Engineer: What is the target?

Analyst: An Rrf2 family transcriptional regulator from Phototrophicus methaneseepsis, possibly just one domain of it. The site is a largely helical surface with flanking loops, rich in basic and aromatic side chains.

Engineer: Here is the target sequence: MSPFAELLISQIVEIQHRTGRPARSSTLSNHLNMAPRTIRWHLHNLENAGLLARPAGPKSGYAIARVH

And the starting binder, an 88-residue miniprotein: MTEREIMEKIYEIAKEYKRTRSLSEEQERELIAYALELAEFIPDDDNDDNDDELDVALGGAADASANGEYLNDLGKEYFYNYFKRVLQ

Here is the predicted structure of the unmutated complex.
Amino acid sequence: MSPFAELLISQIVEIQHRTGRPARSSTLSNHLNMAPRTIRWHLHNLENAGLLARPAGPKSGYAIARVH
Amino acid sequence: MTEREIMEKIYEIAKEYKRTRSLSEEQERELIAYALELAEFIPDDDNDDNDDELDVALGGAADASANGEYLNDLGKEYFYNYFKRVLQ
Repeated sequence: MSPFAELLISQIVEIQHRTGRPARSSTLSNHLNMAPRTIRWHLHNLENAGLLARPAGPKSGYAIARVH
Repeated sequence: MTEREIMEKIYEIAKEYKRTRSLSEEQERELIAYALELAEFIPDDDNDDNDDELDVALGGAADASANGEYLNDLGKEYFYNYFKRVLQ
């Protein structure tokens, strides 16, 4: 897993801990000062790899996948 | 070039990728260049966590371009799947 992917996951964990809700791509884009489309690309890759999920469905934000 | 013409160029390259699973170095560079051009026509909406295949593929192309890389297989598949649906 790339250093950027590790950073992204750590930010998602922090946001979930702080807010109790899944991390939205817009929140991550703003925090990391990166283009939203680029953030969504990386989030999509991590979801496909089984590391992230969207527990409340599409457009609801990303959380660490609960399984393994 | 018009948005439609760019879309058609990308789709032709994506079709060749699907047929042969191989692109020339020139086609790899053209795919990135066309994807970056197409992105200029499509607003980057930061309020929507969607997985639109086009949005994802454009993000992949932007990331590949920034890293001096070619678009990976996932991005090529997404361009193919999207344009197969839209351009028929």

Analyst: Every structure and outcome here is a computed prediction, not a laboratory measurement. Each mutant is built on and compared with the current lead, initially this starting binder.

Engineer: How would you classify D63R?

Analyst: As affinity-reducing, in the prediction. D63, in the binder's third helix, lies against target W41 and hydrogen-bonds to H42. The mutant cannot be placed reliably, perhaps because a long cation suits this basic surface poorly.

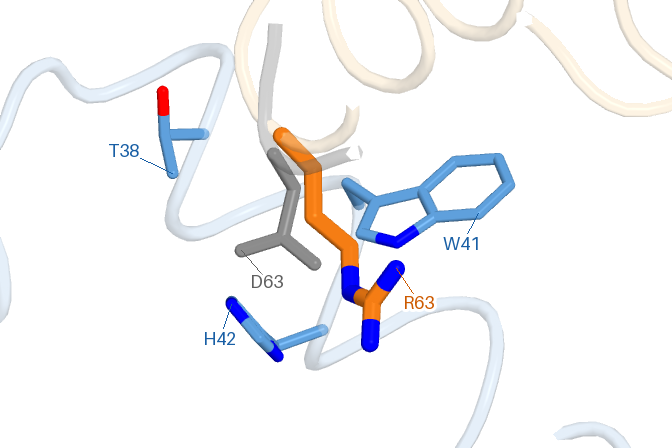
D63R near target T38, W41 and H42, with the old side chain gray, the new one orange and the target blue. Only one of the repeated predictions is pictured each time, with dashes for its possible hydrogen bonds; only those that persist from model to model count as bonds in the text.

Engineer: What does D44Q do to binding?

Analyst: It is predicted to weaken it. Binder loop residue D44 rests on target P36 and R37, hydrogen-bonds to the R37 backbone and forms a salt bridge with R40. Glutamine cannot form that bridge, and the docking becomes uncertain.

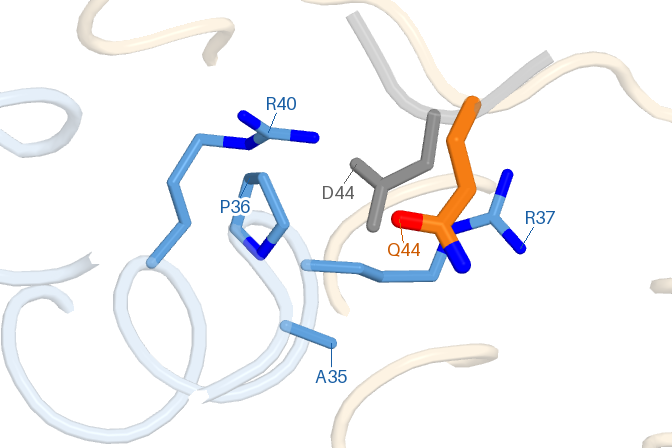
D44Q near target A35, P36, R37 and R40.

Engineer: If the binder carried L74I, would binding get stronger?

Analyst: No, it is expected to stay about the same. Both hydrophobic side chains lie against target W41 from the binder's fourth helix. Leucine stays.

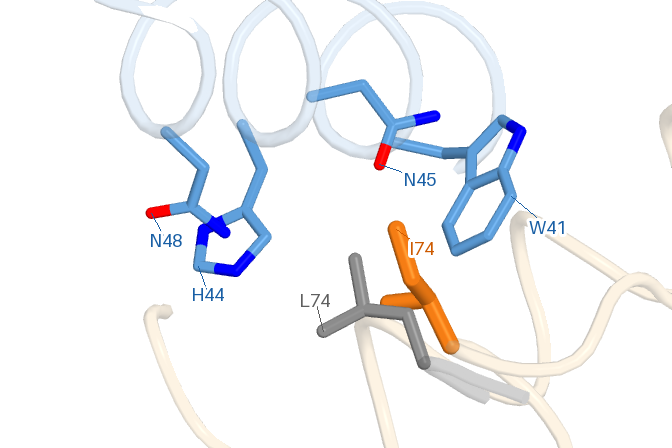
L74I near target W41, H44, N45 and N48.

Engineer: Does D49E bring stronger binding than the current lead?

Analyst: Yes, stronger binding is predicted. This binder loop residue keeps its hydrogen bonds to target S25 and its contact with K59, and now also reaches R24, S60 and Y62. Extra length with the same charge probably helps. This becomes the current lead.

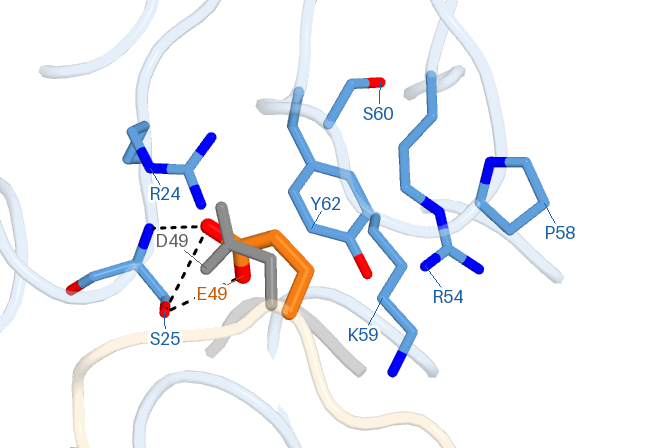
D49E near target R24, S25, K59, S60 and Y62.

Engineer: Where does D45L fall?

Analyst: It is predicted to be neutral. This binder loop position hydrogen-bonds to target R40 through its backbone, which leucine does equally well. The mutation is not kept.

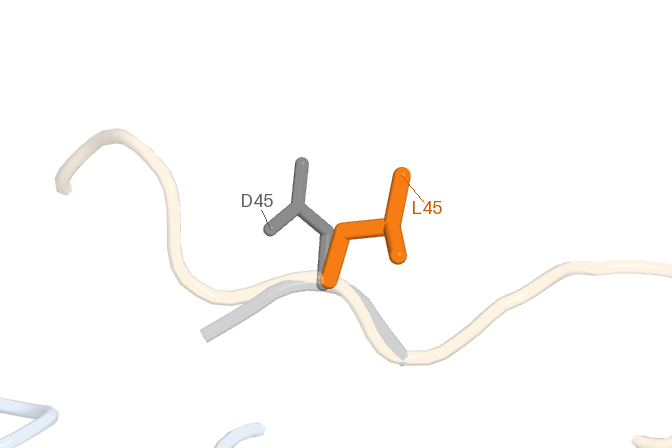
D45L, with no target residue close enough to draw.

Engineer: What is the effect of D55S/V86A?

Analyst: Modelled binding strengthens greatly. In the binder's third helix, D55 forms salt bridges with target R37 and R40, which serine only grazes. Meanwhile binder N47 gains a backbone hydrogen bond to R40 and D48 pairs with target R24, though E49 loses its bonds to S25. Position 86, in the fourth helix, has no lasting target contact either way. This mutant alone cannot divide the credit, and both mutations enter the current lead.

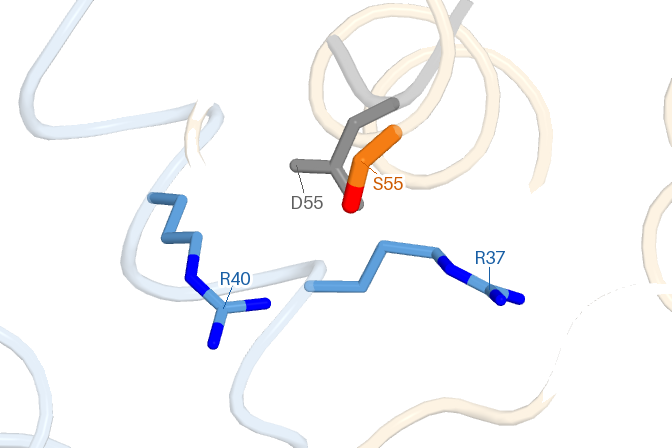
D55S near target R37 and R40.

Engineer: Would E49W make binding stronger?

Analyst: No, it is predicted to weaken sharply. Tryptophan keeps the binder loop's contact with target K59 and adds R24, but binder V56 and L74 lose some packing. Beside those basic residues, charge may matter more than bulk.

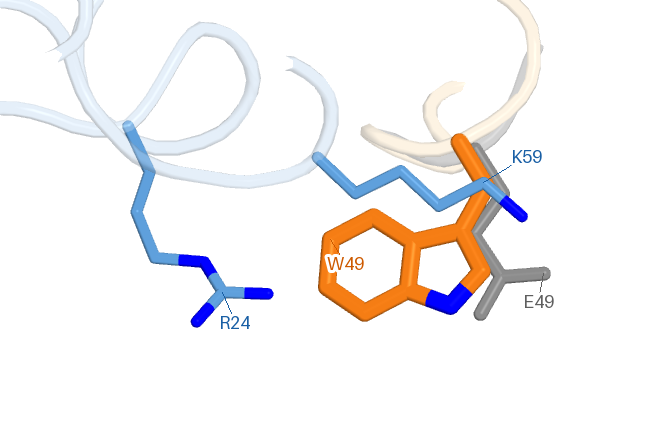
E49W near target R24 and K59.

Engineer: Does D48H/L74K improve on the current lead?

Analyst: No, computed binding is far weaker, with no dependable placement. Binder loop residue D48 pairs with target R24 and hydrogen-bonds to S25 and S26, while binder L74 lies against target W41, H44, N45 and N48. Losing the acid or putting charge into that packing could each be responsible.

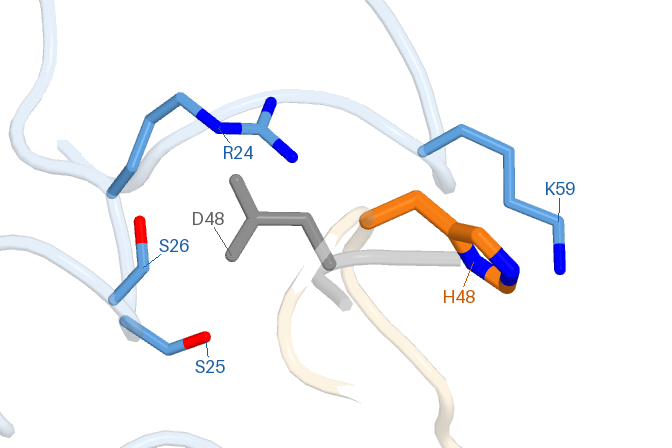
D48H near target R24, S25, S26 and K59.

Engineer: How would you class D51W?

Analyst: As strongly affinity-reducing, by prediction. In the binder loop, D51 hydrogen-bonds to target H44 and forms a salt bridge with R54. Tryptophan leans on both and on R40, but makes neither polar link, and bulk seems a poor substitute.

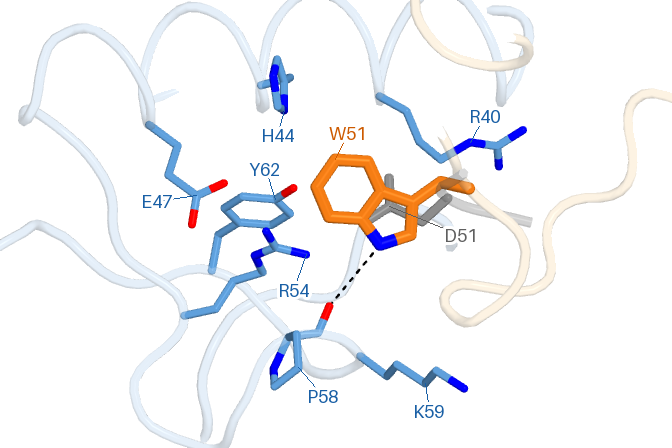
D51W near target R40, H44 and R54.

Engineer: What does P43A do?

Analyst: It greatly weakens predicted binding and leaves the docking unresolved. Binder P43 only brushes target R37, so contacts don't explain this. Proline's rigidity may help shape the loop.

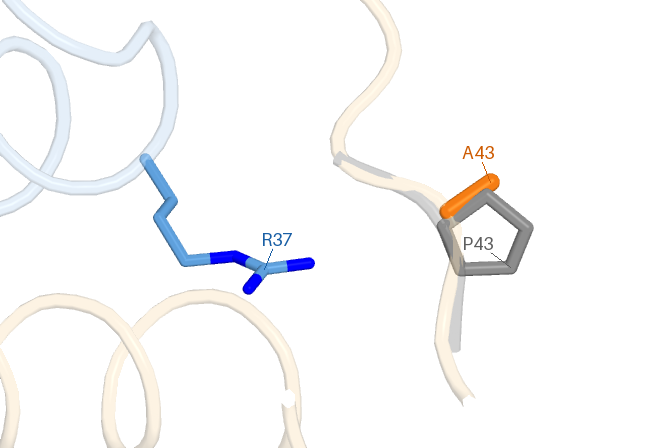
P43A near target R37.

Engineer: With D51E/V56I, would the binder hold more tightly?

Analyst: No, it is expected to hold far more weakly. Binder E51 keeps the salt bridge to target R54 but loses H44. In the third helix, isoleucine touches target R40, W41 and H44 just as valine does, while binder L74 slips off H44. Either mutation could be the cause.

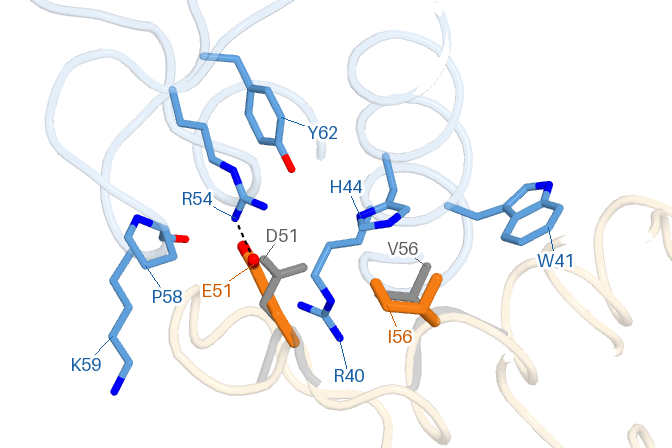
D51E/V56I near target R40, W41, H44 and R54.

Engineer: Does D45W/G60F give stronger binding?

Analyst: No, predicted binding falls steeply, and no reliable arrangement emerges. Binder D45 bonds to target R40 through its backbone, and G60, in the third helix, skims target W41. Since position 45 tolerates leucine, crowding by phenylalanine is plausible, but tryptophan is not cleared.

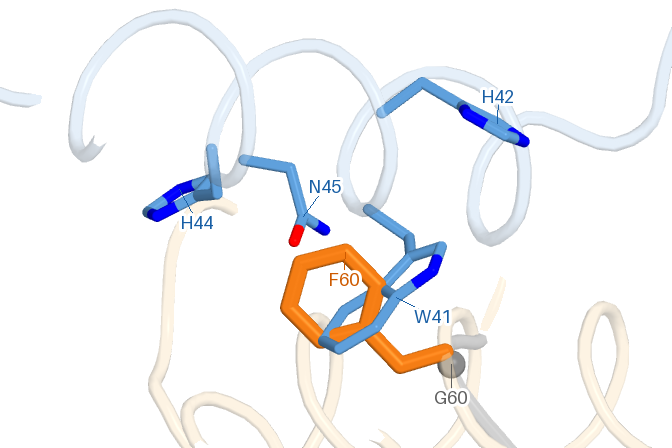
G60F laid onto the earlier design's pose, near target W41, H42, H44 and N45.

Engineer: Which category fits I42G/D44E?

Analyst: Strongly affinity-reducing, as modelled, with the binder's position uncertain. Binder I42 hydrogen-bonds to target R37 through its backbone, and D44 engages target P36, R37 and R40. Glycine may loosen the loop, or glutamate may be too long despite keeping the charge.

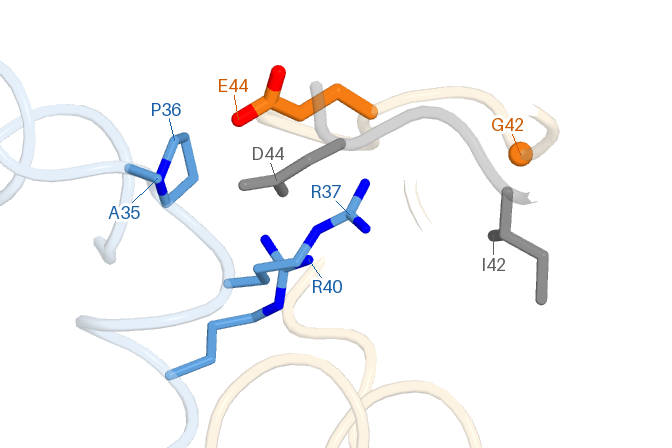
I42G/D44E near target A35, P36, R37 and R40.

Engineer: What happens to binding with G75E?

Analyst: It is predicted to weaken greatly, with no trustworthy docking. G75, in the binder's fourth helix, just grazes target W41. There may be no room for a charged side chain beside that ring.

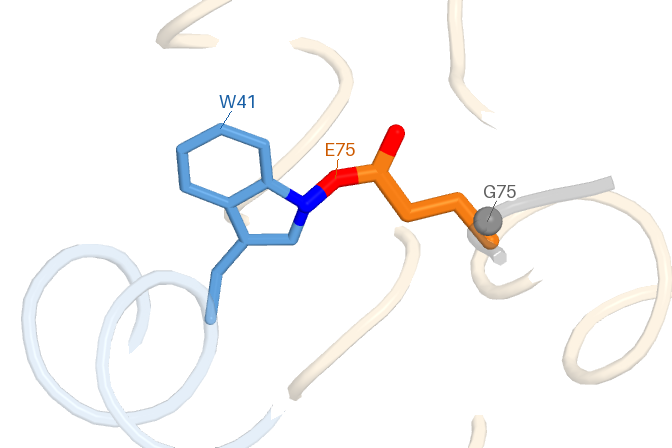
G75E near target W41.

Engineer: If the binder carried D52N, would binding strengthen?

Analyst: Yes, the prediction is stronger. Binder loop residue D52 has no persistent target contact, and asparagine only brushes target K59. Elsewhere, binder D44 gains a salt bridge to target R37, D51 settles against R40 and S55 against R37, while D48 loses some contact with R24 and S25. Removing one charge may let this acidic loop settle differently. The mutation joins the current lead.

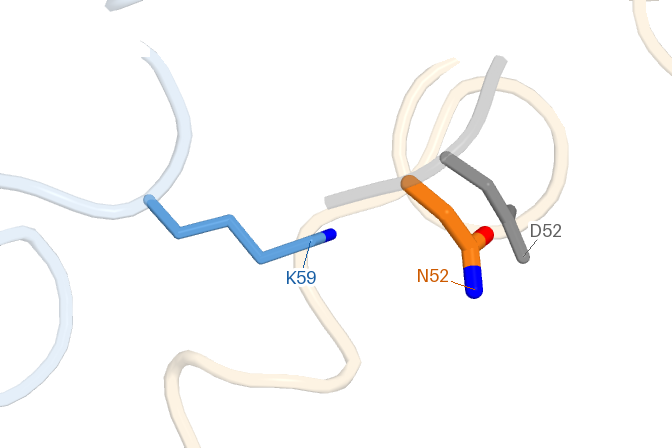
D52N near target K59.

Engineer: Does S55D bind more strongly than the current lead?

Analyst: No, far more weakly in the prediction. Binder S55 rests on target R37 and hydrogen-bonds to R40. Aspartate restores salt bridges to both, but binder D44 loses its bridge to R37, D46 its bond to target N30, and N47 its backbone bond to R40. Aspartate may compete with the loop for those arginines. This reversal suggests serine contributes to the earlier D55S/V86A gain.

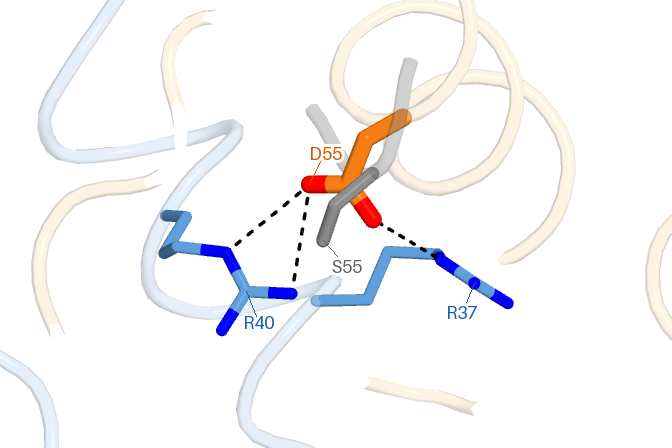
S55D near target R37 and R40.

Engineer: How does L58P classify?

Analyst: As strongly affinity-reducing, computationally, with no settled pose. Binder L58 lies against target R37 from the third helix. Proline lacks both leucine's reach and a backbone NH, so it probably disturbs packing and helix together.

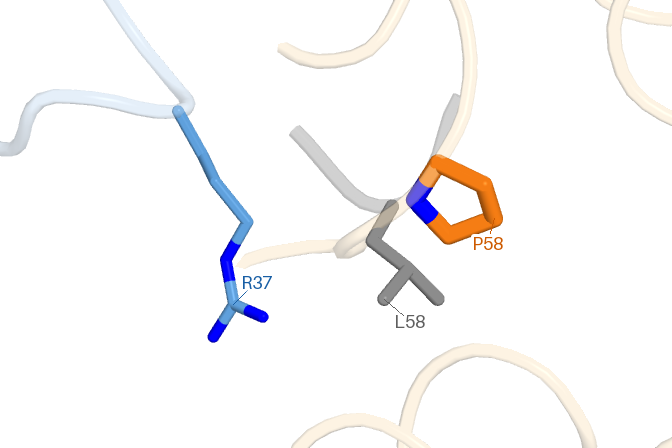
L58P laid onto the earlier design's pose, near target R37.

Engineer: What does V56I do on its own?

Analyst: It greatly weakens predicted binding. Binder V56 nestles against target R40, W41 and H44; isoleucine loses R40, and neighboring S55 loses its packing on R37. One extra carbon seems too much here, which could also explain D51E/V56I.

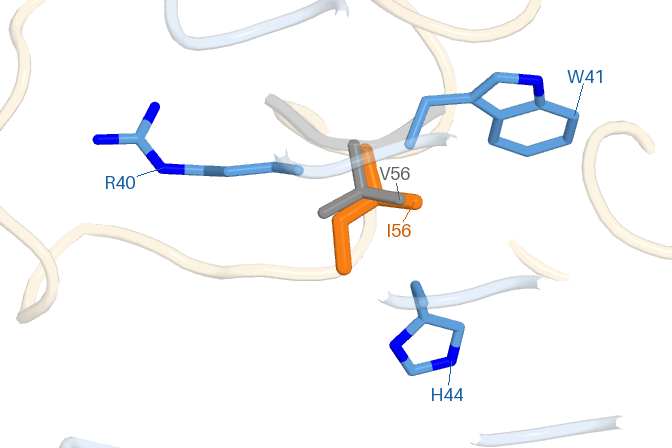
V56I near target R40, W41 and H44.

Engineer: Which design comes out best overall?

Analyst: The one carrying D49E/D52N/D55S/V86A, with a confidently modelled interface and far stronger predicted binding than the start.

Its sequence is: MTEREIMEKIYEIAKEYKRTRSLSEEQERELIAYALELAEFIPDDDNDENDNELSVALGGAADASANGEYLNDLGKEYFYNYFKRALQ

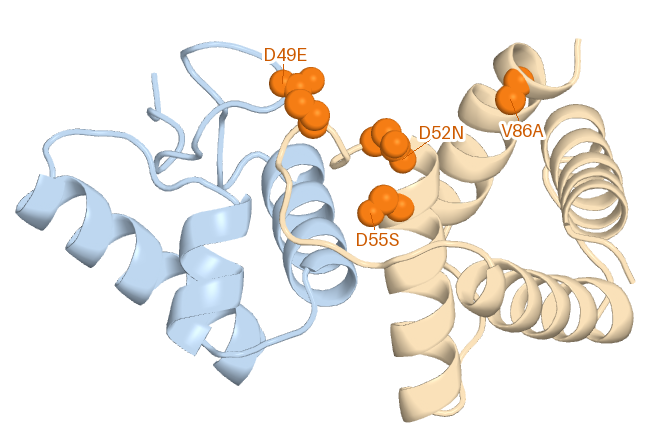
The final complex, with the target pale blue, the binder pale orange and side chains that differ from the start as orange spheres.

Engineer: So what does this target want from a binder?

Analyst: The predictions favor an acidic loop across its basic face. Binder D44 pairs with target R37 and R40, D48 with R24, and D51 hydrogen-bonds to H44, while the backbone at binder positions 42, 45 and 47 also engages R37 and R40. Proline is preferred at 43 and glutamate at 49. More acid is not always favored: neutral asparagine at 52 and serine at 55 fare better than aspartate.

Around target R37, W41 and H44, they favor a close helical fit: valine at binder position 56, leucine at 58, aspartate at 63, a hydrophobic residue at 74 and glycine at 75, with L71, N72 and Y78 completing the contact. They disfavor tryptophan in place of the loop acids at 49 and 51, extra bulk at 56 or 75, arginine at 63 and proline within the third helix.